Engineer: The target is the CRISPR-associated endonuclease Cas1 from Desulfovibrionales.

Target sequence: MQKIPLQLAKPEMVLAKPVTRENGMVLIAAGTVLTAGLITKLDNMGVELLVVEGETLEMGGGCSEEVLVKKRERLDRLFRNFGDDRYMQRVKQLVSEYYVRQCALAAAAQAAREGGE

Starting minibinder sequence: QSKLEEIASIFGEDDKELIEFLIQVLIDIVLNSDLSTEVVRKVISILKEIKEKVEEAKKAKTLEEYEKIREAISKGFLKAFELLLEEEKEKNN

Backbone model:
């Protein structure tokens, strides 16, 4: 479970806890899948923080060399027009390092599950 | 006018896609890490500034103005990623 500001909420995230008012009234039930419209409604109601499920679905699918190659190809494409931008090149590097780290954690978790210690 | 259309075209699709991607990665990091509320709030402040810069870039009248705004956006993302990833590394211990 992760507490996030509403500004970081995106469609397809799932609420881990209900959104409630101070009087205890439930505005949105736990398990609700956020949509762009729902996020806008929550923003209009002055909601600042959400509790969402803590694991990202995009990185929860395991890791392989093929996954990393596809992630790298996407990074190369997305940053294609920013080759002369030193700050974005650094951001690209940080994101790439993050992907490699998450992939290593997923691989280690997989090995532990298979009994490989 | 033609120059303005070129600026809007260059900025629109590629910049939007990258910006949305980077925001998604920042969300992924927040969801995978036990980060302090203060660090998350700092990142949100940076993201709000970035959104404002994106709107300013759409209104840029010159290539020079556009490039300055683009640089500010890039710096903002770098700052946000450094804050999140430095905090994440410290929390892994």

Analyst: All structures and binding effects here are computed predictions, not laboratory measurements.

Engineer: The first trial mutates the binder with F11Y, I29W and L78A. F11 has no steady contact, I29 rests on target Y98, and L78 on target Y87, R90 and V91. Is the variant predicted to bind more poorly than the start?

Analyst: No, it is predicted to bind better and becomes the working design. Y11 grazes target N81, W29 keeps Y98, and A78 keeps only Y87. The smaller alanine may let its helix settle differently, since binder E82 gains a salt bridge to target R90, but no mutation is tested alone.

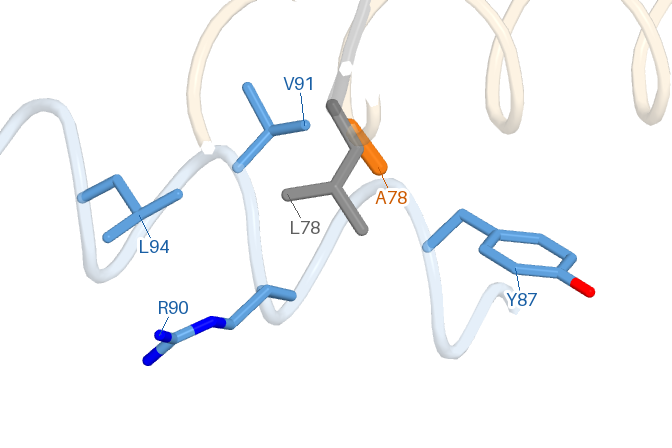
L78A near target Y87, R90, V91 and L94, with the old side chain gray, the new orange and target residues blue. These views use one predicted model apiece and draw its polar contacts as dashes; only those that persist from model to model count as bonds in the text.

Engineer: Next are L18I, F77M, L85I and E88I. On the target, L18 contacts L78, F79, F82 and M88; F77 contacts M88; L85 skims R90, L94 and R101; and E88 pairs with R101. Does predicted binding rise?

Analyst: No, it falls, so the working design stays. I18 keeps the same partners and I85 meets target L94, but M77 only brushes M88 and V91, and I88 loses the salt bridge. Looser packing and the missing charge may both contribute.

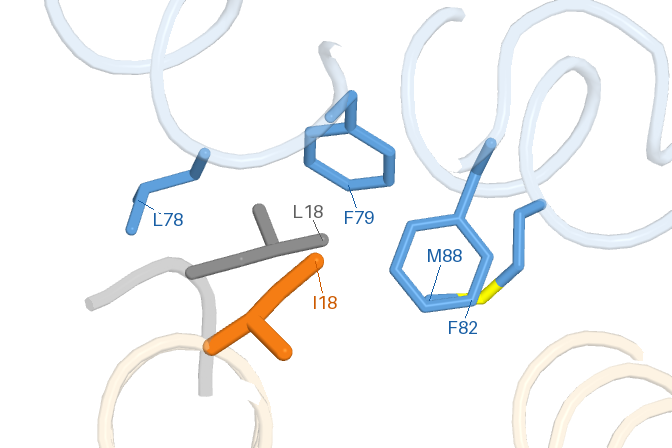
L18I beside target L78, F79, F82 and M88.

Engineer: Now E20K, D28E and S74R. E20 has no lasting partner, D28 hydrogen-bonds to target Y98, and S74 hydrogen-bonds to target D85 and touches M88. Good or bad for predicted binding?

Analyst: Bad, and they are dropped. K20 stays free, E28 lies against Y98 without the hydrogen bond, and R74 forms a salt bridge with D85 while touching target F82 and M88. Binder L18 and L22 lose M88, which may offset that gain.

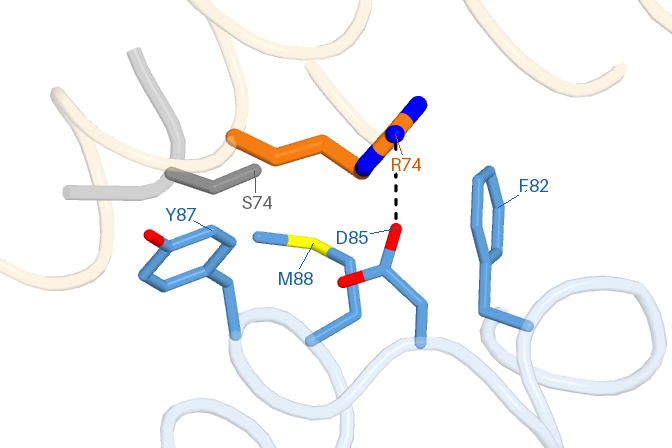
S74R among target F82, D85, Y87 and M88.

Engineer: What happens to predicted binding when S74R comes with I10E and T37I, at two positions without steady target contacts?

Analyst: It likely goes down, so nothing is kept. E10 finds no partner, while I37 reaches target E48 and L49. R74 again pairs with target D85, and binder L18 and L22 again lose M88, suggesting that the long arginine crowds its neighbors here.

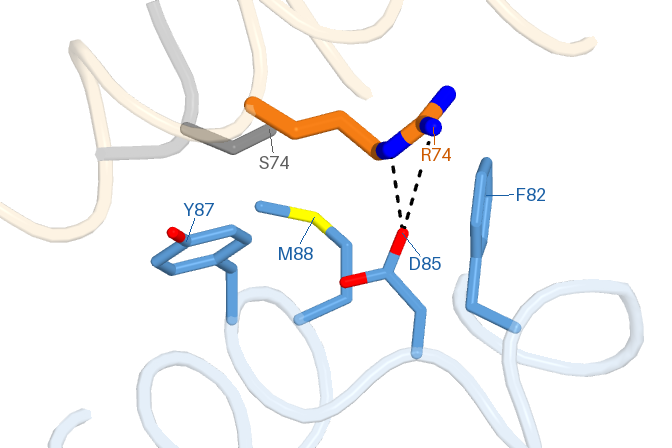
S74R with target F82, D85, Y87 and M88.

Engineer: Take L18N, I27A and E88Q. L18 sits in the hydrophobic patch around target F82, I27 touches target L8, and E88 pairs with target R101. Is the prediction stronger or weaker binding?

Analyst: Neither; it is about equivalent, and the working design stands. A27 still reaches L8, and Q88 still touches R101. N18 keeps F82 and hydrogen-bonds to the backbone of target L78, perhaps compensating for lost hydrophobic contact.

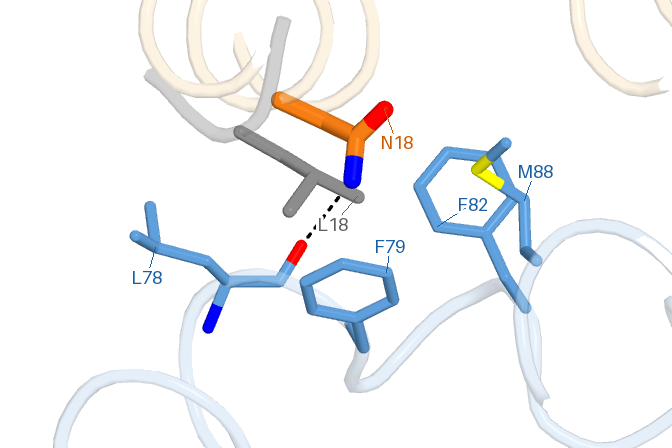
L18N beside target L78, F79, F82 and M88.

Engineer: Say whether I44V, L85F and E88F hurt or help predicted binding. I44 grazes target P5 and Q7, L85 skims target R90, L94 and R101, and E88 has its salt bridge.

Analyst: Neither, so they are left out. V44 meets P5 and Q7, F85 meets L94, and F88 lies against R101. An aromatic ring can pack against arginine, which may stand in for the charge pair.

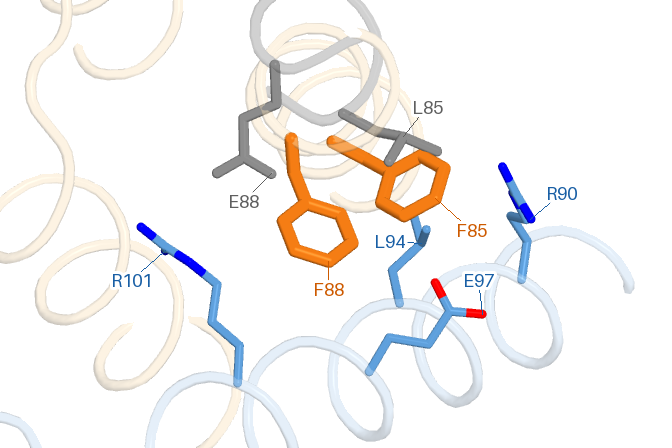
L85F and E88F near target R90, L94, E97 and R101.

Engineer: Consider Y11Q, L18W and L31W. Y11 brushes target N81, L18 occupies its hydrophobic patch, and L31 touches target K3. Is this predicted to bind more poorly than the working design?

Analyst: Yes, more poorly, and it is set aside. Q11 loses contact, W31 moves to target Q2, and W18 keeps only target F82 and M88. Binder L22 and F77 lose M88 and S74 loses its hydrogen bond, so tryptophan may be too bulky at 18.

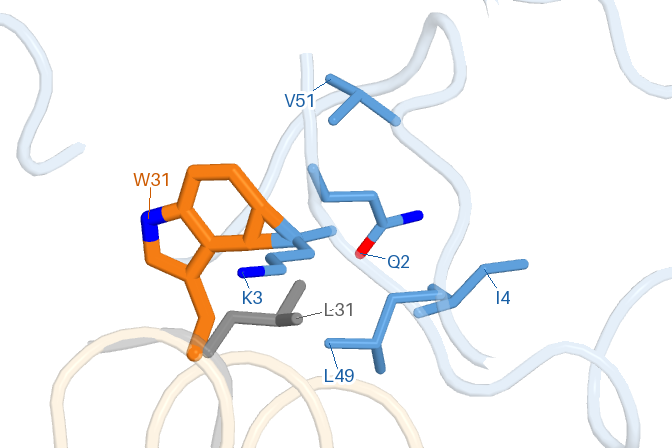
L31W near target Q2, K3, I4, L49 and V51.

Engineer: Then F21L, L22P and E82Q. On the target, F21 contacts R74, L75, L78, V95 and Y99; L22 contacts F79, M88 and V91; and E82 pairs with R90 and touches L94. Does predicted binding rise?

Analyst: No, it falls sharply, and the mutations are discarded. L21 keeps only target L78, P22 has no steady partner, and Q82 holds R90 by a hydrogen bond instead. The likely cause is lost hydrophobic packing, compounded by proline's tendency to disrupt a helix.

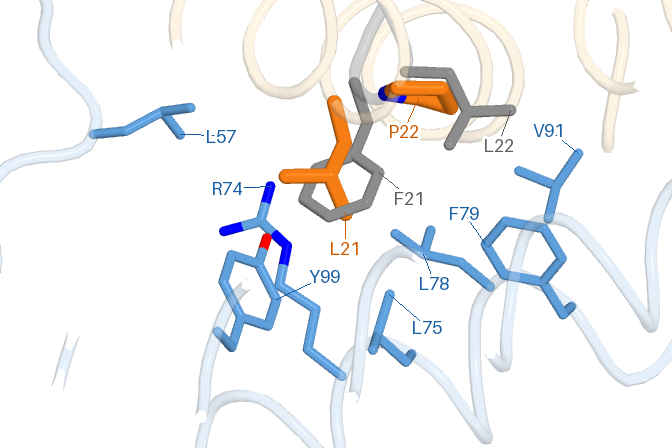
F21L and L22P facing target L57, R74, L75, L78, F79, V91 and Y99.

Engineer: Good or bad for predicted binding: L18K, L22Y, E71I and L85A? Both L18 and L22 contact target F79 and M88, E71 rests on target Y87, and L85 skims the area around target L94.

Analyst: Very bad, so the working design remains. The binder cannot be placed reliably, which leaves no contacts to interpret. A charge and a larger polar ring plausibly fit the hydrophobic patch poorly, but that is conjecture.

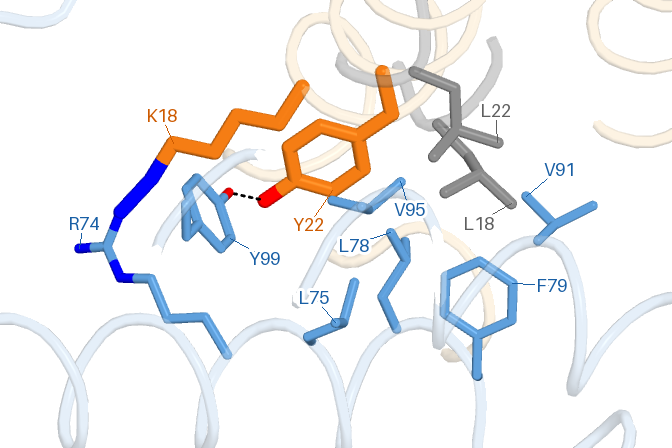
L22Y and L18K near target R74, L75, L78, F79, V91, V95 and Y99.

Engineer: What does the model expect from D14H, F77V and E82N? D14 pairs with target R80 and hydrogen-bonds to N81, F77 touches target M88, and E82 pairs with target R90.

Analyst: Binding likely goes down, and none is retained. H14 hydrogen-bonds to R80 and N81, V77 contacts target M88 and V91, and N82 only grazes R90 and L94. Losing two salt bridges to arginines is a plausible cost.

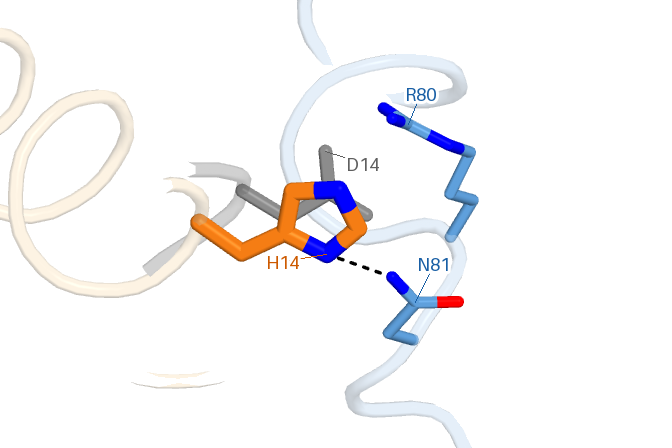
D14H by target R80 and N81, with the old binder laid onto the new pose.

Engineer: Now Q24D, D28E, W29I and V40I. Q24 brushes target L57, D28 and W29 engage target Y98, and V40 has no steady contact. Stronger or weaker predicted binding?

Analyst: Stronger, and this becomes the working design. The pose shifts: D24 grazes target K10, E28 hydrogen-bonds to and lies against Y98, and the restored I29 keeps Y98. I40 reaches target K3, P5 and L49, and binder K3 gains a salt bridge to target D43. A broader grip near the target's N-terminus may explain the gain, though the mutations share the credit.

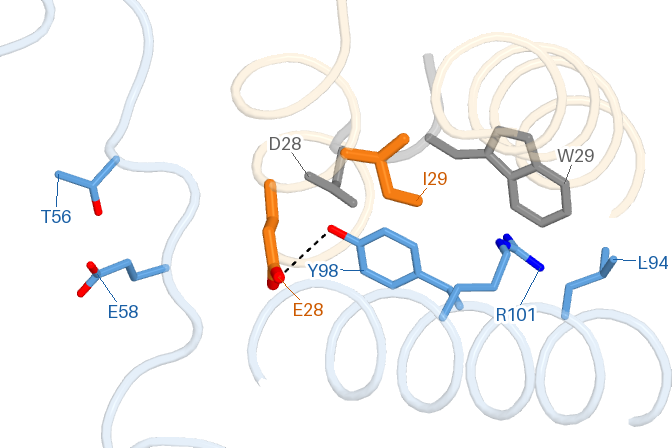
D28E and W29I near target T56, E58, L94, Y98 and R101.

Engineer: Do Q1N, K16M, T37I and A78L hurt or help predicted binding? Q1 skims target A9, K10 and P11, K16 is free, T37 touches target K3, and A78 touches target Y87.

Analyst: They hurt and are dropped. N1 and M16 have no steady partners, I37 moves to target L49, and L78 regains target R90 and V91. However, binder K3 loses target D43 and binder F21 loses target V95, so filling one spot may loosen others.

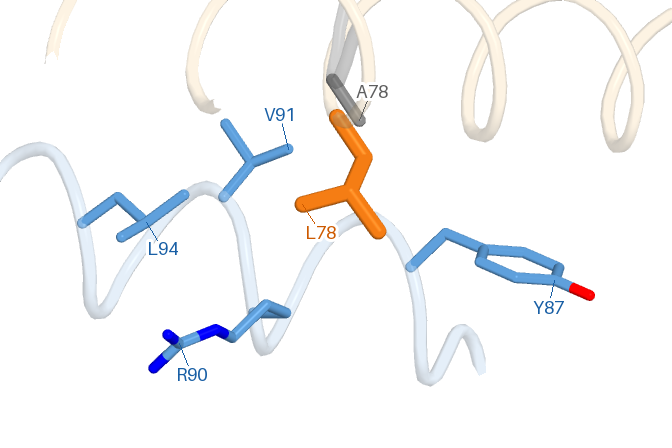
A78L beside target Y87, R90, V91 and L94.

Engineer: Take L47V, E82H and N92E. L47 contacts target P5, Q7 and L8, E82 pairs with target R90, and N92 touches target L105. Is this predicted to be a poorer binder?

Analyst: Yes, a poorer one, so the working design holds. The pose shifts, V47 and E92 lose their contacts, and H82 merely brushes target L94. Valine may be too short to reach, and the salt bridges to target R90 and D43 both disappear.

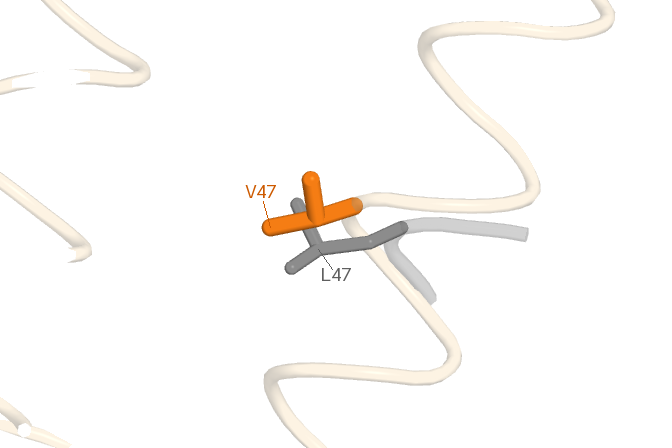
L47V, with the old binder laid onto the new pose and no target residue near enough to draw.

Engineer: Does predicted binding rise after Q1N, S33G, E38K and L47I? Q1 skims target residues 9 to 11, S33 grazes target Q2, E38 is free, and L47 contacts target P5, Q7 and L8.

Analyst: No, it falls, and none carries forward. The pose shifts, none of the new residues holds a contact, and the bridge to target D43 goes. Isoleucine matches leucine's size, so branching near the backbone, shared with valine, may matter at 47.

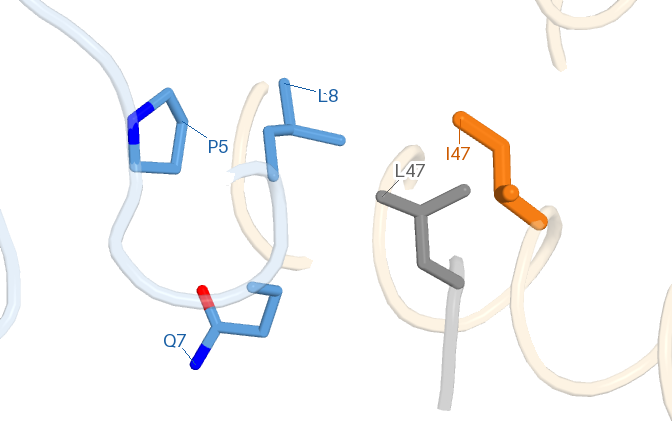
L47I near target P5, Q7 and L8.

Engineer: Next, L4S and K89D. L4 rests on target Q7, and K89 lies against the like-charged target R101. Good or bad for predicted binding?

Analyst: Bad, so both are left out. D89 turns the repulsion into a salt bridge, but S4 loses Q7 and binder K3 loses target D43. Loosening the first helix probably outweighs the new pair.

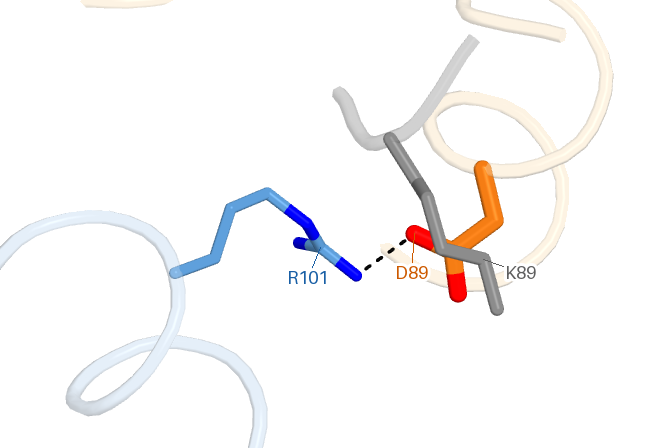
K89D beside target R101.

Engineer: What happens to predicted binding with Q1F, L4E and E71A? Q1 lightly touches target residues 9 to 11, L4 meets target Q7, and E71 meets target Y87.

Analyst: It likely goes down, leaving the working design unchanged. All three positions lose contact, and the bridge to target D43 goes again. Both polar replacements at 4 fit a preference for leucine, though neither is isolated.

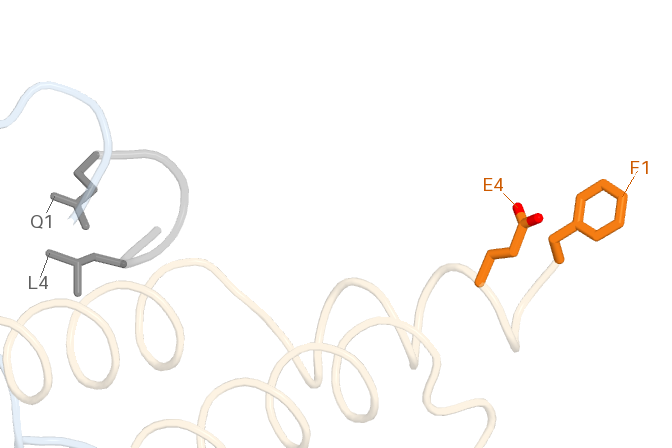
Q1F and L4E, with the old binder laid onto the new pose and no target residue near enough to draw.

Engineer: Consider L35F with S74R. L35 grazes target K3, while S74 hydrogen-bonds to target D85 and touches Y87 and M88. Stronger or weaker predicted binding?

Analyst: Stronger, and both are kept. F35 still only grazes K3, while R74 pairs with D85 and contacts target F82 and M88. Binder D34 gains a salt bridge to target K3, and binder V30 and I40 gain target L8 and I4. Since S74R appeared in two weaker predictions, its value may depend on the shifted pose or its companion mutations.

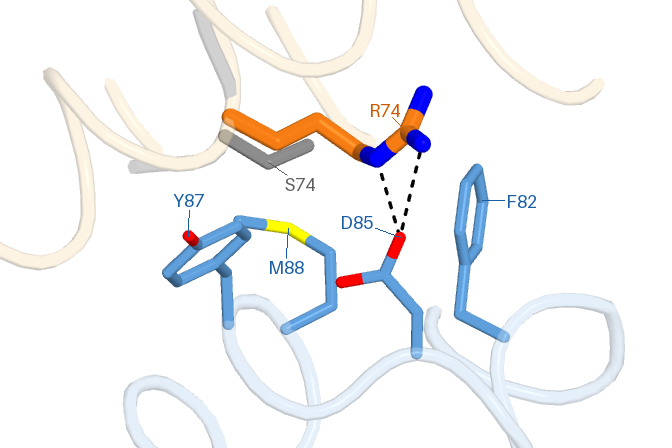
S74R against target F82, D85, Y87 and M88.

Engineer: Which design is best overall?

Analyst: This one, predicted to bind far better than the start. It carries F11Y, Q24D, D28E, L35F, V40I, S74R and L78A.

Final sequence: QSKLEEIASIYGEDDKELIEFLIDVLIEIVLNSDFSTEVIRKVISILKEIKEKVEEAKKAKTLEEYEKIREAIRKGFAKAFELLLEEEKEKNN

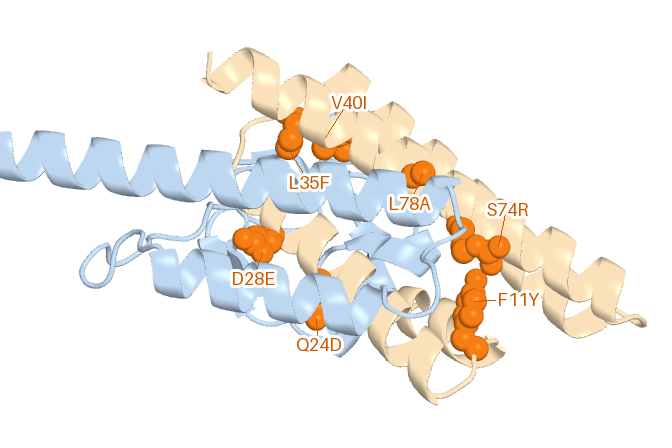
The final complex, target pale blue and binder pale orange, with side chains that differ from the start as orange spheres.

Engineer: What does this target want from a binder?

Analyst: The predictions favor a hydrophobic center, with binder L18, F21, L22, V25 and F81 covering target L75, L78, F79, F82, M88, V91 and V95, plus a small alanine at binder 78. They also favor a second grip, with binder L4, I40 and L47 on the target's N-terminal residues 3 to 8.

Around these, they favor complementary charges: binder D14, E17 and E82 against target R80, R77 and R90, binder K3 against target D43, and, in the final setting, binder R74 against target D85. Binder 88 appears tolerant of glutamine or phenylalanine.

They argue against lysine or tryptophan at binder 18, shrinking F21, proline or tyrosine at 22, polar residues at 4, valine or isoleucine at 47, and removing the charge at 82. Each of these comes with other mutations, so the individual preferences remain inferences.